The starting design was an 80-residue helical minibinder modelled against the mutator MutT protein from Negativicutes. Every structure and every judgment of binding here was computed, not measured.

Target sequence: MEFWDIYDSEKRVTGRKMLRNDWHMKPGDYHLTVLALIRDAAGRILITQRKADKEWAPLKWEIPGGGVRAGETSEQAVLREVAEETGLRFAPEQGRCIHTYRSDSPAEQNNYFVDIYEFRGDFTKEDVKIQEDEVESFRLATPQEVRALGEADDFLHYKRLAHVLPEEEA

Starting binder: SLEDFTDDSEDGQRYKRRLLRAVEFGVPRLRALGRSGEVSREDAREILAELFSEEDLDELNATEQFEDDLMRYVEEELAQ

Predicted starting complex, target first:
Amino acid sequence: MEFWDIYDSEKRVTGRKMLRNDWHMKPGDYHLTVLALIRDAAGRILITQRKADKEWAPLKWEIPGGGVRAGETSEQAVLREVAEETGLRFAPEQGRCIHTYRSDSPAEQNNYFVDIYEFRGDFTKEDVKIQEDEVESFRLATPQEVRALGEADDFLHYKRLAHVLPEEEA
Amino acid sequence: SLEDFTDDSEDGQRYKRRLLRAVEFGVPRLRALGRSGEVSREDAREILAELFSEEDLDELNATEQFEDDLMRYVEEELAQ
């Protein structure tokens, strides 16, 4: 069983926990999710495609991420999720939290923070180890290609991510 | 069916929960209006608009899929 720490509205750990995906949260209680904007030396972004047989958003694109487990820091969680989902192992100094946002949905009893990390590394497609039973494919995409996917409604969380996507480099 | 949902991701499970709520709300609403059959896209949009804010729906960036799935599942329940 996987547990998440509950945070307050100021993003402080409360000492209470919740079961993963068991949203029965009271107002003022939050869980924490991380996303990883992983960039290669050329500035391309590692994106993964959901399997065709998924009930929600089949074949749409996303960046790696997941829930912060109870007892993890945000940094520990994003390093774990990146290693698990992509096989890429970054030192903490190679990543930086570039944006945090909060989403409150009291009607769903689901409130959370999202920390978006940016990683830069000197890796190639051959270094990426995707779990083929969990993802359909992956790409190293330019920021413009990600924007095109997002504008076509093919990139998950695009409205939130659009604000932190890098500009195309000259 | 909704019981057969296998997507264990945070987003997938959140979507399942939203869809369950929308079906639970929409079926009695349409029955009270004397509806027993087809569910239009406009019906689905009205159900979603009563339950979810624009911000909630924007978070998942899949509104057309949500409408399609809602139409299907509510039609199935109305047929019972």
């Amino acid at each position: 069983m996987e547990f998440w720490d509950i945070y307050d509205s100021e993003k402080r750990v409360t000492g209470r926990k919740m079961l993963r995906n068991d949203w029965h949260m009271k107002p003022g209680d939050y869980h924490l999710t991380v996303l990883a904007l992983i960039r290669d030396a050329a500035g391309r972004i590692l994106i993964t495609q959901r399997k065709a047989d998924k009930e929600w958003a089949p074949l749409k694109w996303e960046i790696p991420g997941g829930g912060v487990r109870a007892g993890e820091t945000s940094e520990q969680a994003v390093l774990r999720e990146v290693a698990e989902e992509t096989g890429l192992r970054f030192a903490p100094e190679q990543g930086r939290c570039i944006h945090t946002y909060r989403s409150d949905s009291p009607a769903e009893q689901n409130n959370y923070f999202v920390d978006i990390y940016e990683f830069r590394g000197d890796f190639t497609k051959e270094d990426v180890k995707i779990q083929e039973d969990e993802v359909e494919s992956f790409r190293l995409a330019t920021p413009q290609e990600v924007r095109a996917l997002g504008e076509a409604d093919d990139f998950l969380h695009y409205k939130r991510l659009a604000h932190v996507l890098p500009e195309e480099e000259a | 069916s909704l019981e057969d949902f296998t997507d264990d991701s945070e987003d997938g499970q959140r979507y399942k929960r939203r869809l369950l709520r929308a079906v639970e709300f929409g079926v009695p609403r349409l029955r009270a209006l004397g509806r027993s059959g087809e569910v239009s896209r406009e019906d689905a949009r009205e159900i979603l608009a009563e339950l979810f804010s624009e911000e909630d729906l924007d978070e998942l960036n899949a509104t057309e899929q949500f409408e399609d799935d809602l139409m299907r599942y509510v039609e199935e329940e109305l047929a019972q």

The binder's N-terminal loop lay along target Lys54 and Glu55, with binder Asp7 forming a salt bridge to target Arg50. Its first helix ran past target Trp23 and Glu108, while its third paired acidic side chains with target Lys159 and Arg160. Binder Asp11, Tyr15 and Leu60 gathered around target Trp56. This design was the first template, the best design so far, on which mutations were made and against which they were judged.

The first step, S9R, was predicted to impair binding severely. Binder Ser9 had only grazed the target. The arginine reached a salt bridge with target Glu62 but also came close to the like charge of target Arg50, and binder Thr6 and Asp7 lost hydrogen bonds to target Glu55. The long cation probably unsettled the loop's fit.

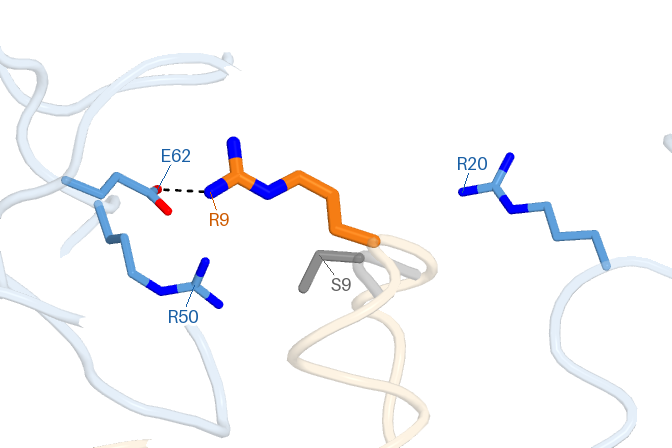
S9R beside target Arg20, Arg50 and Glu62, with the old side chain in gray, the new one in orange and target residues in blue. Dashes in these pictures mark polar contacts in a single prediction; the description keeps to bonds found in a majority of the models.

S36T gave a poorer predicted binder. Neither serine nor threonine held a steady contact from this binder loop, and a little packing was gained elsewhere, so the contacts do not explain the result.

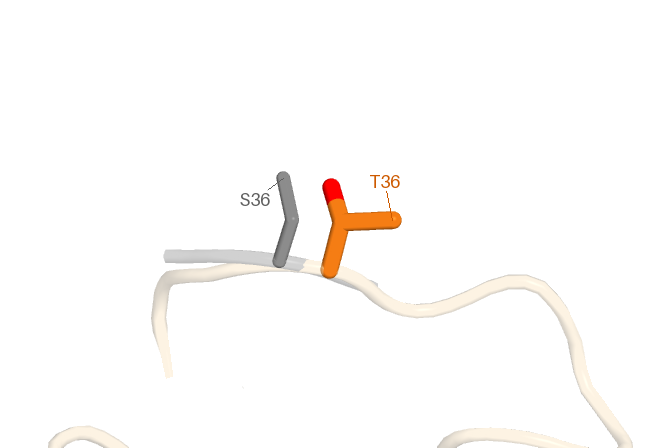
S36T, with no target residue near enough to draw.

Y15F and F52R together brought a large predicted loss. Binder Tyr15 had rested on target Trp56, and binder Phe52 had brushed target Glu108. The pair removed a hydroxyl and replaced a hydrophobic ring with a charge, but the mutant could not be placed reliably, and neither change can be singled out.

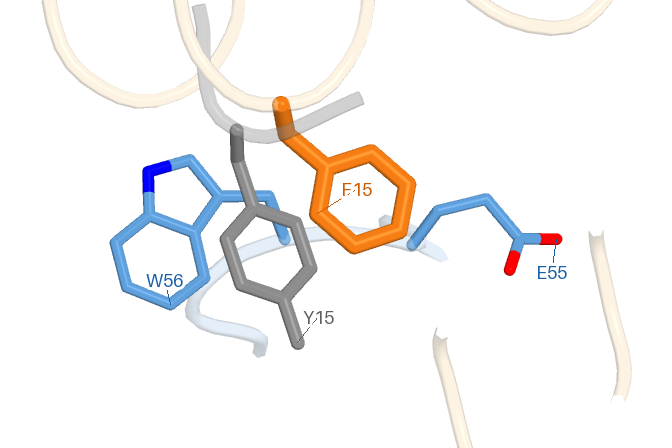
Y15F near target Glu55 and Trp56.

With E55D and V74I, the design was predicted to bind much more weakly. Binder Glu55 had formed a salt bridge with target Arg160, which aspartate, one methylene shorter, hardly reached. Binder position 74 had no steady target contact either way, while binder Asp11 lost its packing on target Trp56.

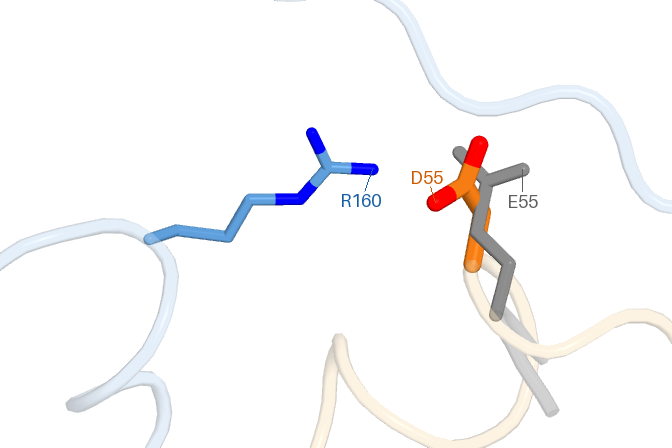
Binder mutation E55D and target Arg160.

Pairing Y15I with E55D was predicted to be very harmful. No dependable pose emerged. Isoleucine lacks the flat ring that binder Tyr15 had offered target Trp56, and the acid facing target Arg160 was again shortened, so either or both may have mattered.

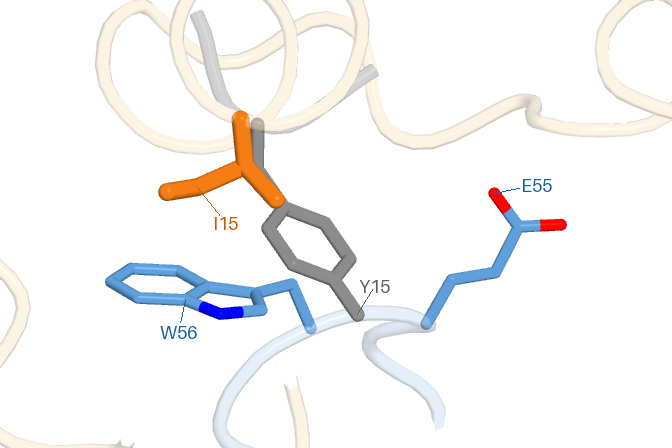
Y15I beside target Glu55 and Trp56.

D11P with R17W made a far poorer predicted binder. Binder Asp11 had hydrogen-bonded to target His157, and binder Arg17 to target Gln109 and the backbone of Trp23 and Glu108. Proline lacks a backbone NH and can disturb a helix, while tryptophan cannot reproduce arginine's fan of hydrogen bond donors. These remain possibilities, because the mutant's placement was uncertain.

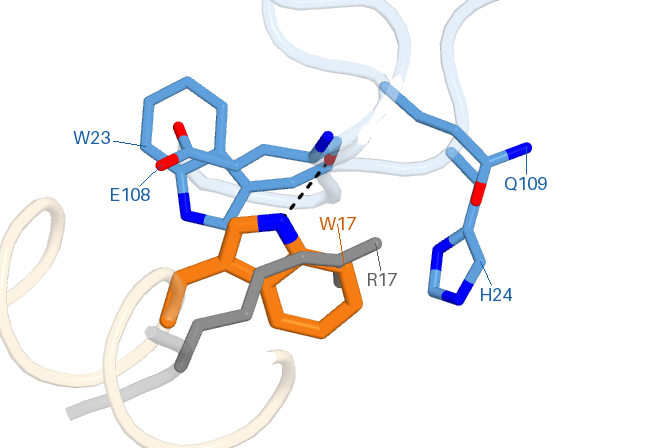
R17W among target Trp23, His24, Glu108 and Gln109.

On its own, E55D was predicted to impair binding. The salt bridge to target Arg160 again dwindled to a faint touch, and binder Glu10, Gln13 and Arg14 lost their packing on target Trp23. Since the charge was unchanged, reach seems to be what counted. The loss was smaller than with V74I or Y15I included, suggesting that each had added a cost.

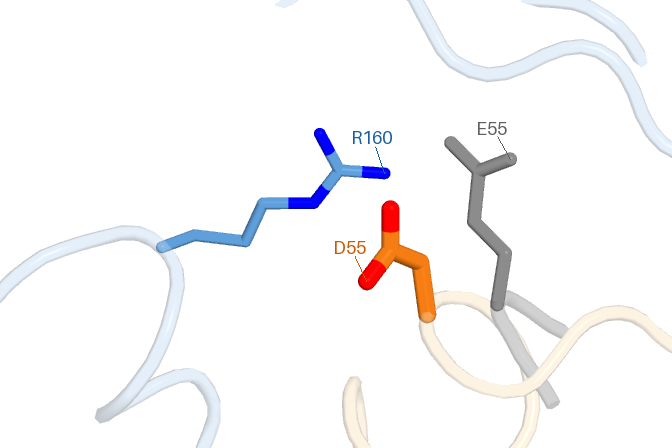
Binder mutation E55D opposite target Arg160.

The next step, R29K, was a predicted loss. Neither basic side chain steadily touched the target. Binder Gln13 left target Trp23 while binder Phe52 gained packing on target Ala107, shifts that offer no clear explanation.

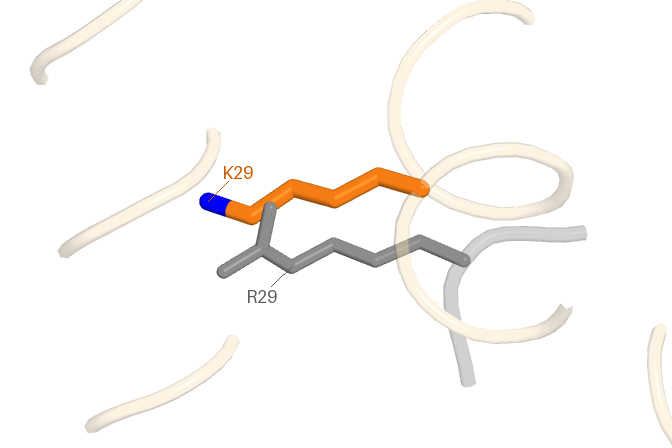
R29K, with no target residue within drawing range.

D8S and R18F were predicted to weaken binding sharply. Binder Asp8 had made a backbone hydrogen bond to target Arg20, whereas serine held no steady contact. Phenylalanine still packed on target Glu108 but could not form Arg18's salt bridge, and the binder's first helix lost packing on target Trp23. The loosened loop or the rigid ring could each have contributed.

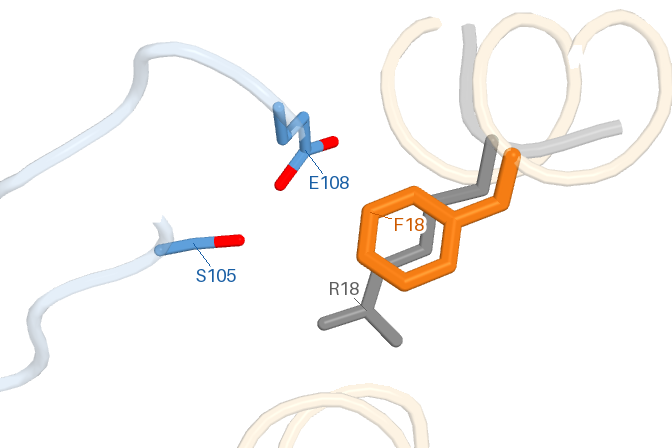
R18F near target Ser105 and Glu108.

Combining E55Y and E59R produced a large predicted loss. Binder Glu55 had paired with target Arg160, and binder Glu59 had hydrogen-bonded to target Ser103 and Tyr112. No reliable pose was found. Removing both acids and adding a cation near target Lys159 and Arg160 plausibly spoiled the charge match.

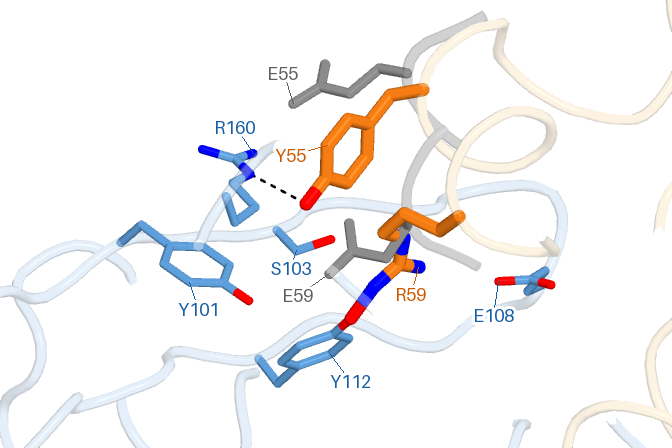
Binder mutations E59R and E55Y with target Tyr101, Ser103, Glu108, Tyr112 and Arg160.

D4H was predicted to bind more weakly than the template. Aspartate and histidine alike only skimmed target Glu55, leaving the result unexplained by contacts.

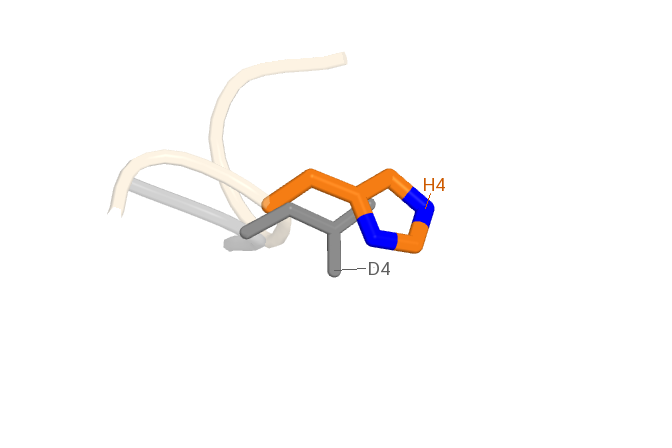
D4H, with no target residue close enough to show.

R18M together with E46R was predicted to improve binding. Methionine kept the packing on target Glu108 without a charge, and binder Arg21 took up a salt bridge there as Arg18 and Arg14 gave theirs up. Binder Glu10 gained a hydrogen bond to the backbone of target Gly67, and binder Leu60 a backbone hydrogen bond to target Trp56. A salt bridge from position 18 was evidently dispensable, and flexible methionine may fit where phenylalanine did not. Binder position 46 had no steady target contact, but neither mutation was tested alone, so the credit cannot be divided. Both entered the template.

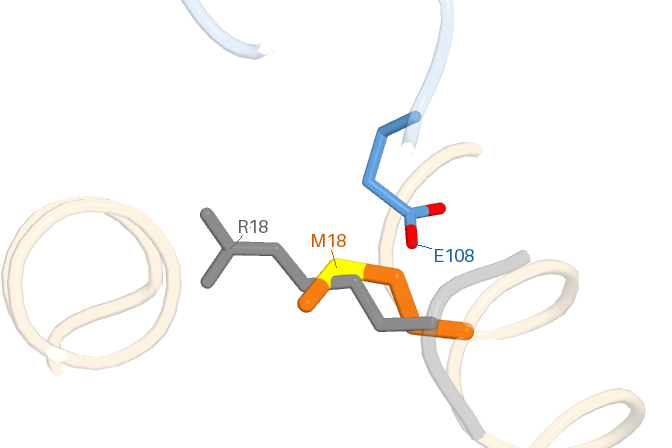
R18M against target Glu108.

R21Q was predicted to be harmless, with essentially no change in binding. Binder Arg21's salt bridge to target Glu108 gave way to a glutamine hydrogen bond with the backbone of target Ala107. Binder Arg14 recovered its own bridge to that glutamate, perhaps compensating. The template kept Arg21.

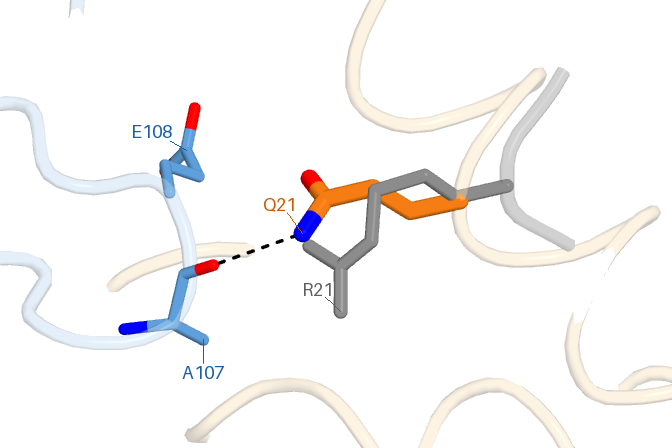
R21Q beside target Ala107 and Glu108.

R21E with D56E yielded a poorer predicted binder. At binder position 21, glutamate lost the salt bridge and scarcely met target Glu108. Binder Glu56 kept the aspartate's hydrogen bond to target Ser105 and added packing. Since neutral glutamine had been tolerated at 21, repulsion from target Glu108 is a plausible cause, although D56E may have contributed.

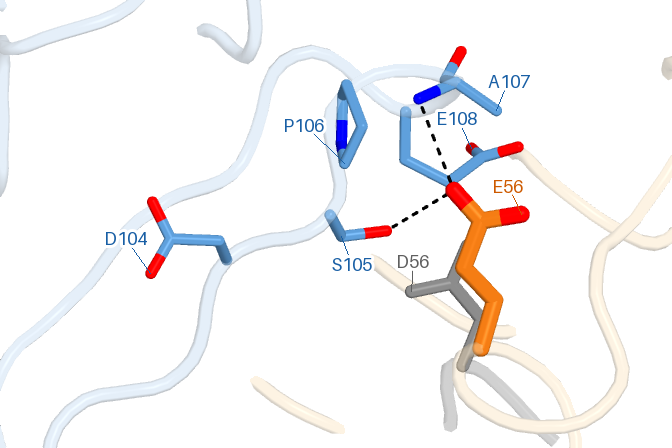
D56E near target Asp104, Ser105, Pro106, Ala107 and Glu108.

With T6K and E38D, the design was predicted to bind more tightly. Lysine kept binder Thr6's backbone hydrogen bond to target Glu55 but lost the side-chain one, and binder Arg17 lost its hydrogen bonds to the target backbone. Binder position 38 had no steady target contact. A positive charge near target Glu55 might help, but no salt bridge appeared, and the contacts do not account for the gain. Both mutations joined the template.

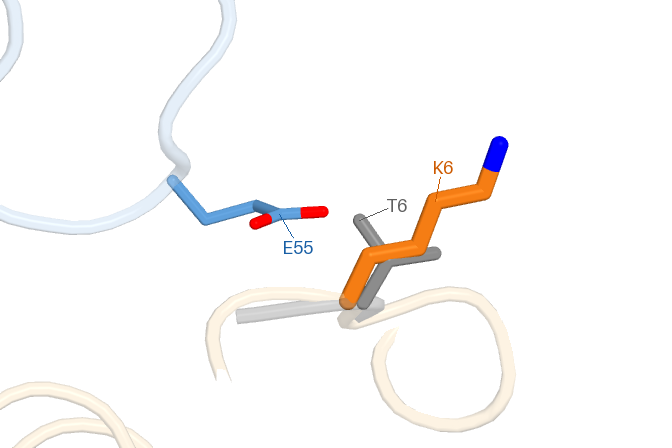
T6K next to target Glu55.

F66M was a predicted gain. Neither side chain steadily touched the target, and hydrogen bonds were lost from binder Glu59 to target Tyr112 and from binder Asn61 to target Lys60. The effect may have been indirect, perhaps through the packing of the binder's fourth helix. The mutation was retained.

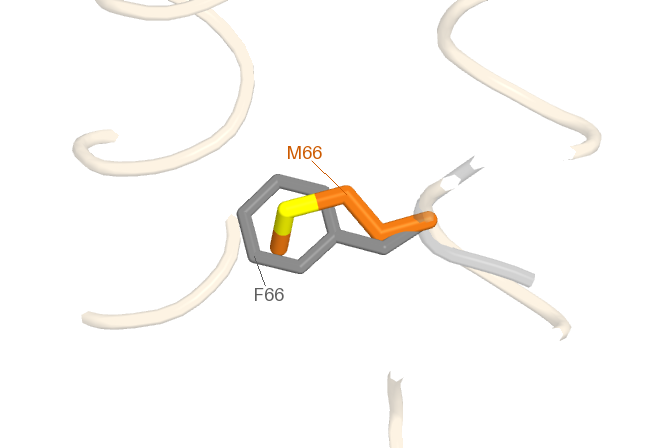
F66M, with no target residue near enough to appear.

The best design overall carried T6K, R18M, E38D, E46R and F66M. It was predicted to bind much more tightly than the starting design, with a confidently modelled interface.

Final binder: SLEDFKDDSEDGQRYKRMLLRAVEFGVPRLRALGRSGDVSREDARRILAELFSEEDLDELNATEQMEDDLMRYVEEELAQ

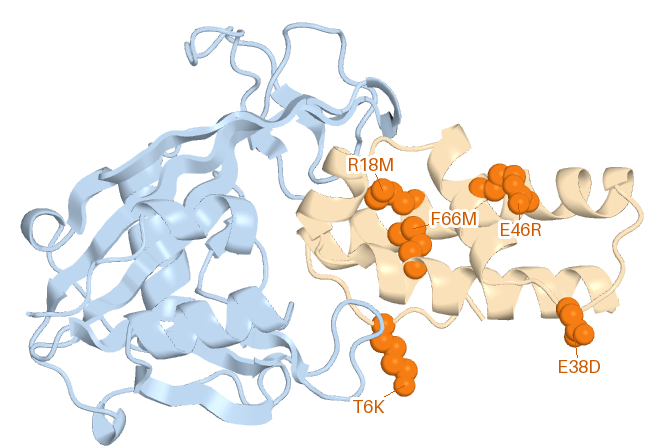
The final complex, with the target in pale blue, the binder in pale orange and side chains that differ from the start as orange spheres.

Taken together, the predictions favored a binder whose N-terminal loop followed target Glu55 through backbone hydrogen bonds, with acids at binder positions 7 and 10 facing target Arg50 and Arg20. Target Trp56 was enclosed by binder Asp11, Tyr15 and Leu60, and target Trp23 by binder Arg14 and Arg17, although these residues were never changed singly. Around target Glu108, the favored arrangement was arginine at binder position 14, methionine at 18, and arginine or glutamine at 21. Target Lys159 and Arg160 were met by acids at binder positions 55, 58 and 59, with the clearest evidence for the full reach of glutamate at 55.

The predictions argued against arginine at binder position 9 and a shorter acid at 55. Less certainly, because the mutations came in pairs, they disfavored an acid at 21, a cation at 59, proline at 11, serine at 8, bulky rings at 17 and 18, and replacing Tyr15. Positions without steady target contacts shifted predicted binding in both directions, so even conservative mutations there deserve a test of their own.